Reshaping a minibinder against a Streptococcaceae acyl carrier protein

The starting design is a 77-residue helical minibinder that lays its first and third helices against an acyl carrier protein from Streptococcaceae. All structures here are computed, so every effect on binding is a prediction rather than a measurement.

Target sequence: MYDTQKIEGIRQIFITNGINIEYGEEDKIIDLDSLNFLSIMIDLEDFLGVALDDNEALFSLDYDTVTFNKILNCIESYIK

Starting binder: SERERARRLAAQLIRSVRAVIRLARRVGMPEDEAEALLEEIRSAADSLTPAEQPAYLRRMFRIYRRLRRHERRLRAQ

Helix 3 covers a hydrophobic patch with an acidic rim. Binder F61 sits among target L38, M41, I42, E45, D53 and F59, flanked by binder L57 and Y64, while the binder's R62, R65, R69 and R72 form salt bridges along target E45, D46, D53 and D54. On helix 1, Q12 and S16 hydrogen-bond to target S34, A19 rests on target L35, and R8 pairs with target D64. Each candidate is made from, and compared with, the best design so far, the incumbent.

1. At a quick look, L13R + S16N + F61W + Y64K seems to hurt predicted binding badly. In the incumbent, binder L13 grazes target S34, S16 hydrogen-bonds to it, and F61 and Y64 share target L38 and I42. The candidate cannot be placed reliably on the target, so there are no new contacts to read and no single swap to blame.

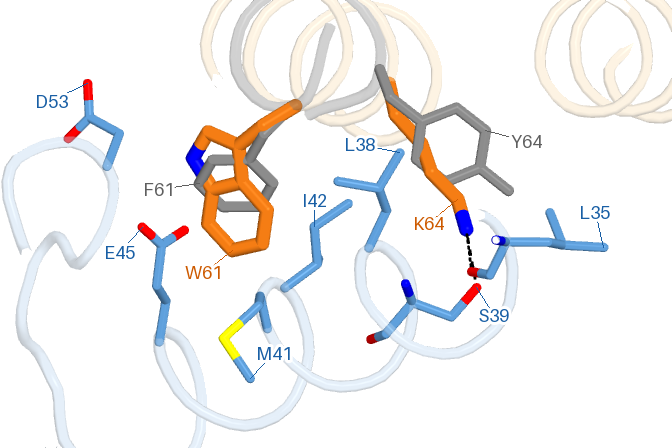
F61W and Y64K near target L38, M41, I42 and E45, with old side chains gray, new ones orange and target residues blue. Only one of the repeated predictions is pictured each time, with dashes for its possible hydrogen bonds; a bond that most other predictions lack is treated as absent in the text.

2. Given Q12D, the model expects improved binding. The glutamine on helix 1 leaned on target Y63. The shorter aspartate gives that up, keeps the backbone hydrogen bond to target S34 and adds further bonds to that serine, which probably outweighs the nearby negative charge of target D33. Binder S16 also bonds to the backbone of target L35, and binder R5 and R68 gain salt bridges to target D64 and D43. Q12D is carried forward.

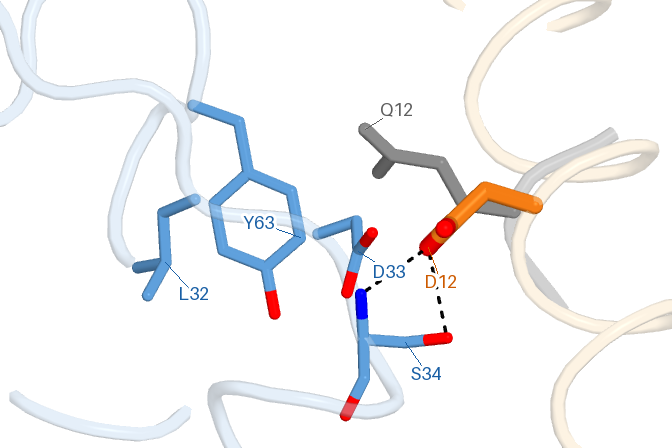
Q12D beside target L32, D33, S34 and Y63.

3. After F61L, predicted binding deteriorates sharply. Leucine reaches most of the same pocket, losing only target E45, but over on helix 1, binder S16 loses its hydrogen bonds and D12 its backbone bond to target S34. With only this swap made, I infer that being hydrophobic is not enough here: the broad, flat ring may help seat the whole binder. F61 stays.

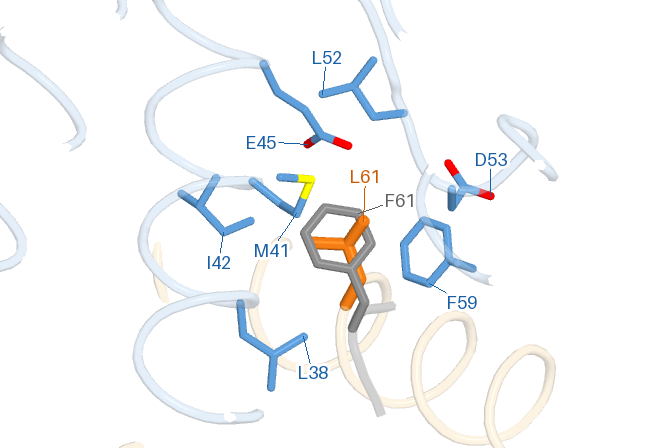
F61L among target L38, M41, I42, E45, D53 and F59.

4. On a first pass, I14H + S16A seems to help predicted binding. Binder position 14 has no lasting target contact before or after. At 16, alanine trades hydrogen bonds with target S34 and L35 for simple contact with S34, and elsewhere binder M60 settles onto target L38. A methyl group may suit this close approach, though the swaps cannot be separated. Both join the incumbent.

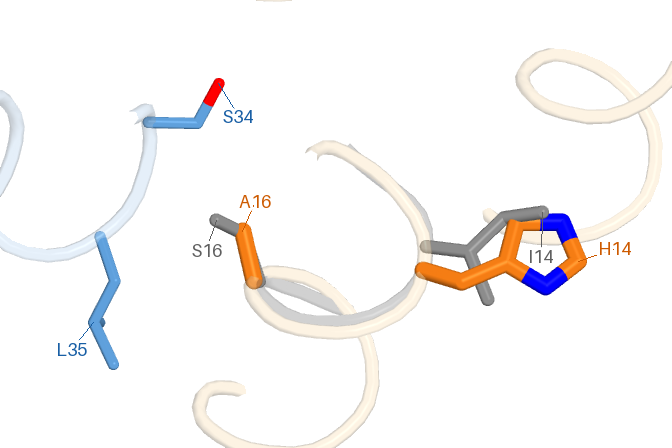
S16A and I14H, with target S34 and L35.

5. With R22E, the model expects essentially unaltered binding. Neither side chain at this helix 1 position engages the target steadily, and reversing its charge brings no evident benefit even against an acidic partner. The swap is not kept.

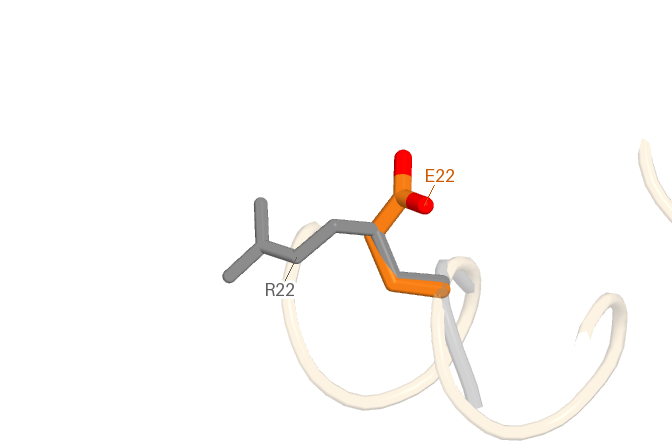
R22E, with no target residue close enough to be drawn.

6. Modelled binding after D12Q + A19E + I41F + P54A deteriorates. Back as glutamine, binder residue 12 touches target D33 but loses the hydrogen bonds to target S34. E19 puts a charge against hydrophobic target L35, A54 only brushes target F59 where proline rested on it, and binder position 41 stays out of contact. The lost bonds fit candidate 2, but the other swaps may share the cost.

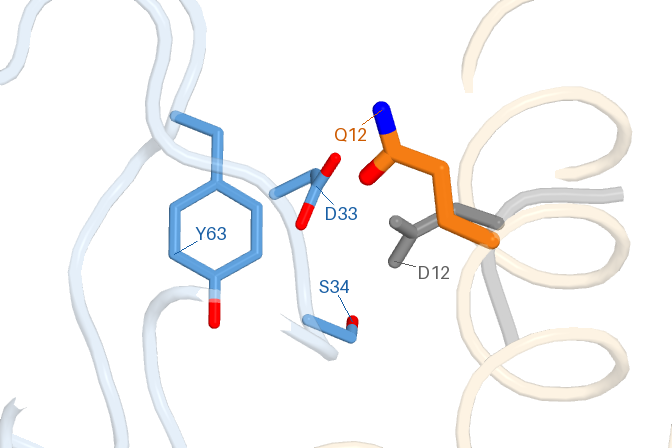
D12Q beside target D33, S34 and Y63.

7. L48M + Q53Y looks binding-neutral in the prediction. Binder residue 48 lies in a loop and holds no target contact either way. On helix 3, tyrosine reaches where Q53 did not, hydrogen-bonding to target S34 and Y63 and lying against the latter. These added contacts bring no clear gain, for no obvious reason, and the incumbent stands.

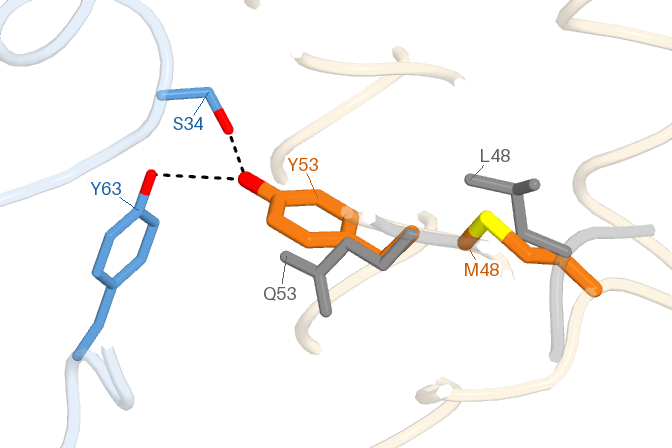
Q53Y and L48M, with target S34 and Y63.

8. Given Y64N + R68E, expected binding is about the same. On helix 3, asparagine keeps the tyrosine's contact with target L38 but loses target I42, which glutamate still touches just as R68 did. Binder A19 also slips off target L35. Apparently neither the ring at 64 nor the positive charge at 68 is essential. Neither swap is retained.

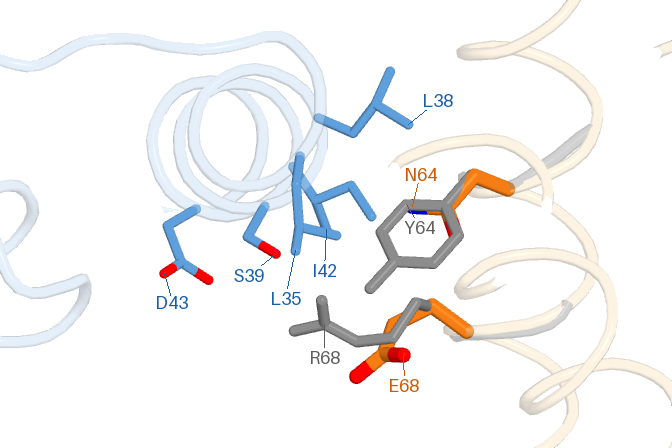
Y64N and R68E near target L35, L38, I42 and D43.

9. After S43R + Q53Y, computed binding weakens. Binder position 43, on helix 2, has no steady partner as serine or arginine. Y53 gains a hydrogen bond to target S34, this time without engaging target Y63, and binder M60 loses target L38. That loss may matter, but I cannot assign it to either swap. Both are dropped.

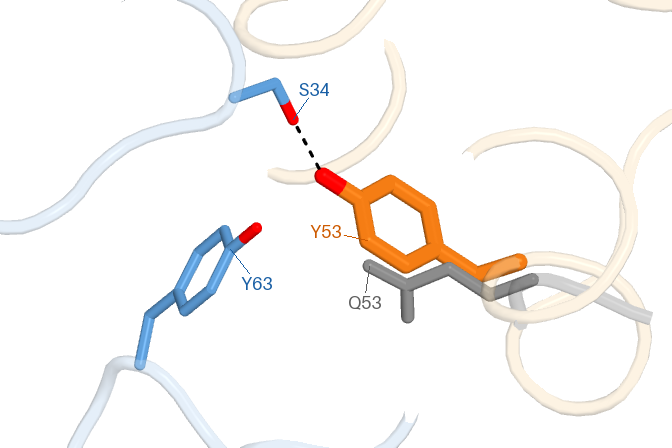
Q53Y with target S34 and Y63.

10. A quick read of R8K + R58V + F61H + R65H suggests a large loss of predicted binding. The swaps disturb binder R8's salt bridge to target D64, R58's hydrogen bond to the backbone of target D53, and R65's bridges to target E45 and D53, while putting a more polar ring at 61. No dependable docked arrangement emerges, so the individual costs are unknown.

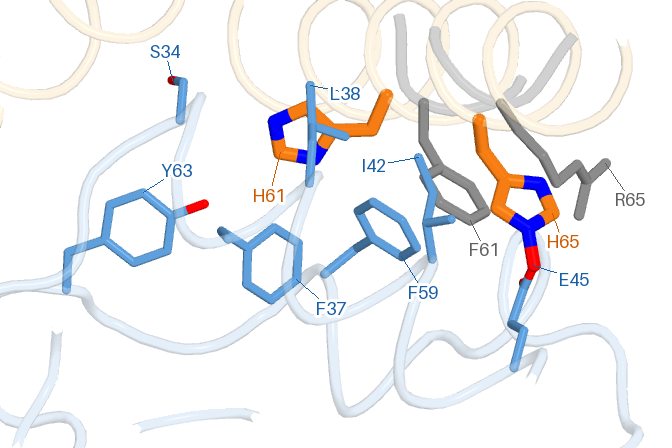
F61H and R65H near target L38, I42, E45 and F59.

11. For Y64V + R65I, the model expects greatly diminished binding. Binder Y64 covered target L38 and I42, while R65 lay along target I42 and paired with target E45 and D53. With short, branched replacements, the binder finds no convincing placement. Since candidate 8 tolerated losing the tyrosine, I suspect the arginine matters more, although valine could do its own harm in a helix.

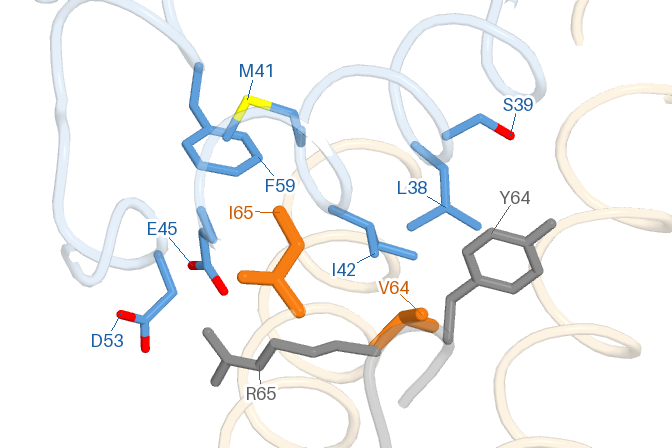
R65I and Y64V near target L38, I42, E45 and D53.

12. Predicted binding after D12E + F61S falls steeply. Glutamate lengthens the side chain that hydrogen-bonded to target S34, and serine removes the ring that filled the target pocket around L38, M41 and F59. The resulting complex is too uncertain to interpret. An emptied pocket would agree with candidate 3, but D12E may contribute.

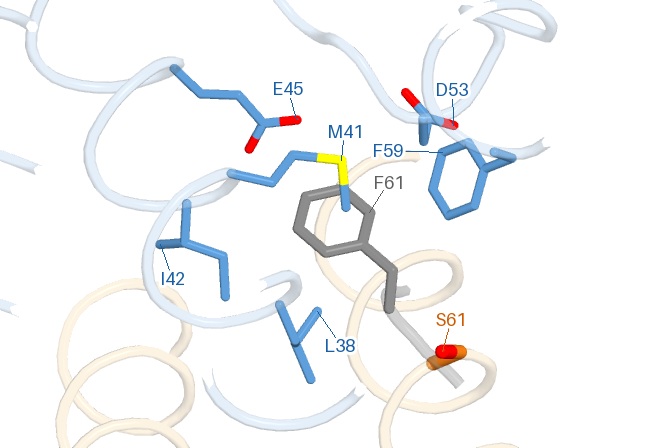
F61S among target L38, M41, I42 and F59.

13. At first glance, R68L seems neutral for predicted binding. Leucine rests against target I42 as the arginine did. Glutamate also kept that contact in candidate 8, so this helix 3 position seems content with some side-chain carbon, whatever the charge. The incumbent keeps R68.

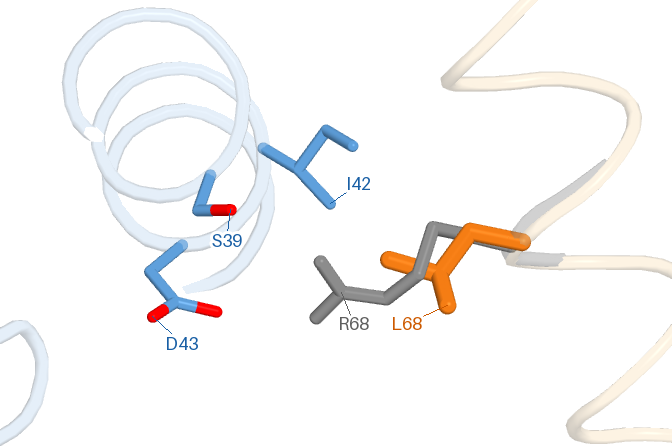
R68L beside target S39, I42 and D43.

14. Given I41E + R42E + Q53Y + M60L, the model expects stronger binding. Binder positions 41 and 42 on helix 2 remain without steady contacts, Y53 adds a hydrogen bond to target S34, and leucine takes over methionine's place on target L38. Q53Y brought no gain in its earlier combinations, so leucine's fit or an indirect effect of the glutamates may count; the contacts do not settle it. All four swaps are carried forward.

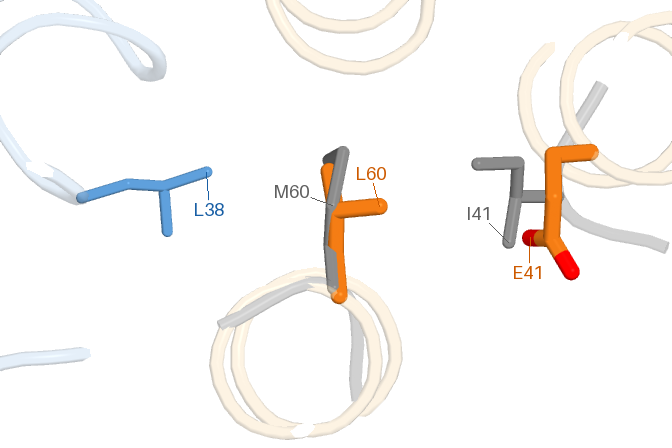
M60L and I41E, with target L38.

15. After L60D + F61W, modelled binding deteriorates severely. Aspartate abandons the leucine's contact with target L38. Tryptophan stays in the pocket and hydrogen-bonds to that residue's backbone, but loses target I42. Despite new hydrogen bonds elsewhere, binder A16 and A19 come away from target S34 and L35. A charge beside the hydrophobic patch and an oversized ring are both plausible causes.

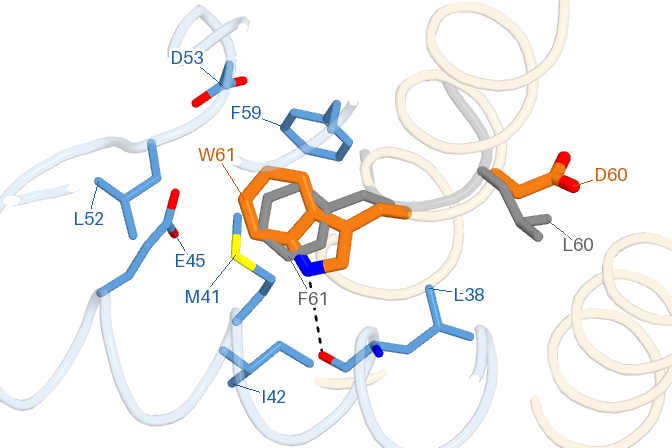
F61W and L60D among target L38, M41, I42 and F59.

16. D12S + R58N seems to hurt predicted binding a great deal. Serine touches target L35 in place of the aspartate's hydrogen bonds to target S34. Asparagine makes no lasting contact, whereas binder R58 held the backbone of target D53 and lay against target F59. The binder sits differently, perhaps because helices 1 and 3 each lose a locating contact at once.

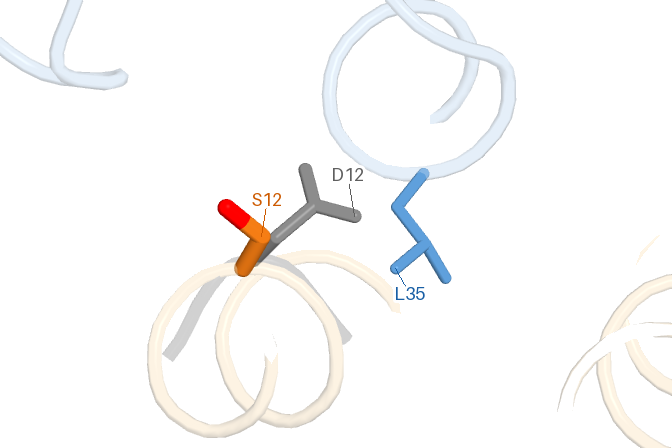
D12S near target L35, with the old binder laid onto the new pose.

17. With D12Q + Y53Q, expected binding is much diminished. Both binder positions revert to their starting residues and lose their hydrogen bonds to target S34. Q12 touches target D33 and Y63 instead, Q53 has no steady partner, and binder L60 leaves target L38. As in candidate 6, letting go of the target serine is a likely part of the cost.

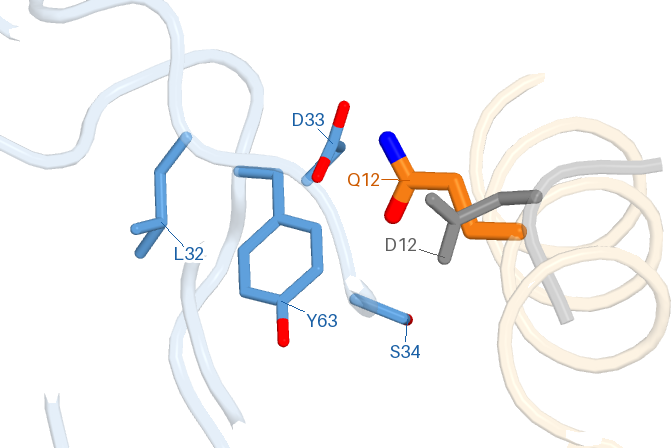
D12Q beside target L32, D33, S34 and Y63.

18. Predicted binding after Y56I + R72E improves. The local contacts do not explain it: binder position 56 has no steady partner either way, and E72 replaces a salt bridge to target D46 with a like-charge approach. Elsewhere, binder L9 and Y53 close onto target Y63, with Y53 adding a hydrogen bond, so the benefit may be indirect. Both swaps enter the incumbent.

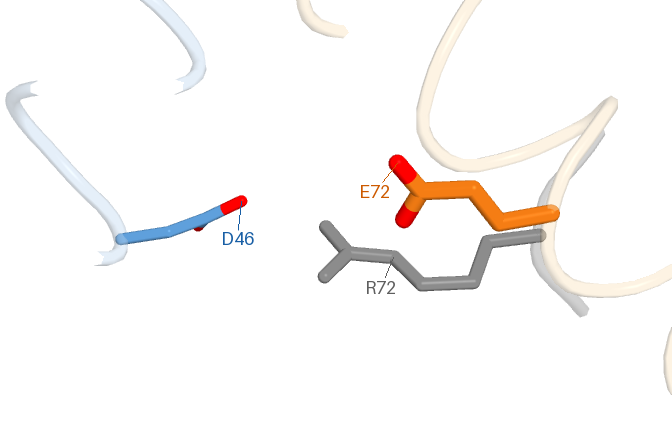
R72E beside target D46.

19. A quick pass on P54V + L57K + F61T + Y64W points to far weaker predicted binding. Valine sits more firmly on target F59 than proline did, and tryptophan still covers target L38 and I42. Lysine gains hydrogen bonds to target Y63 and the F59 backbone but loses target F37, and threonine retains only target F59 from the ring's pocket. F61T is my main suspect, though it is not isolated. The incumbent stands.

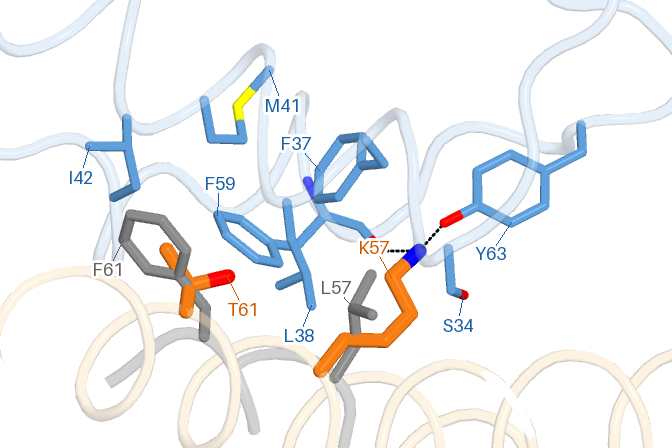
F61T and L57K near target F37, L38, M41, F59 and Y63.

The best design overall is candidate 18, which carries Q12D + I14H + S16A + I41E + R42E + Q53Y + Y56I + M60L + R72E. Its interface is modelled with confidence, and it is predicted to bind far better than the start.

Final binder: SERERARRLAADLHRAVRAVIRLARRVGMPEDEAEALLEEEESAADSLTPAEYPAILRRLFRIYRRLRRHEERLRAQ

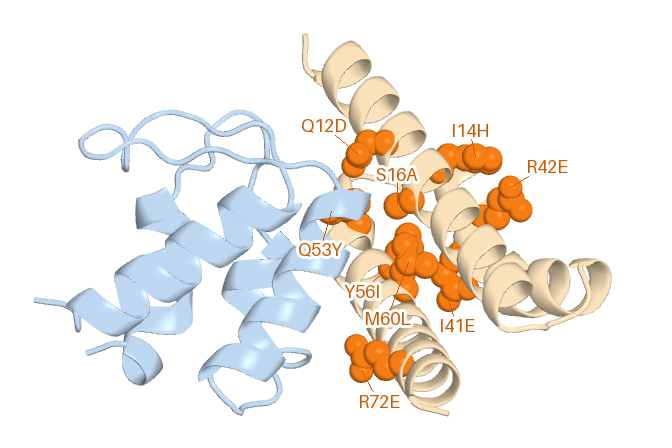
The whole final complex, with the target pale blue, the binder pale orange and side chains that differ from the start as orange spheres.

Against this target, the predictions favor phenylalanine at binder position 61, in the pocket formed by target L38, M41, I42 and F59. Every candidate that replaces it fares far worse, although only leucine is tested alone. Hydrophobic residues at binder 57 and 60 extend that patch, and arginines at 58 and 65 appear to secure it against target D53 and E45. Binder R5, R8, R62 and R69 supply further salt bridges whose individual worth is untested.

Around target S34, L35 and Y63, the predictions favor a short hydrogen-bonding aspartate at binder 12. Alanines at 16 and 19 and tyrosine at 53 fit alongside it, though their support comes only from combined swaps. Binder positions 22 and 68 are forgiving, 64 can be, and 72 accepts a charge reversal alongside Y56I, so this acidic target does not seem to need positive charge everywhere. The changes to avoid, as modelled, are resizing the central ring or making it polar, putting charge at 57 or 60, and stripping away the polar contacts to target S34, E45 and D53.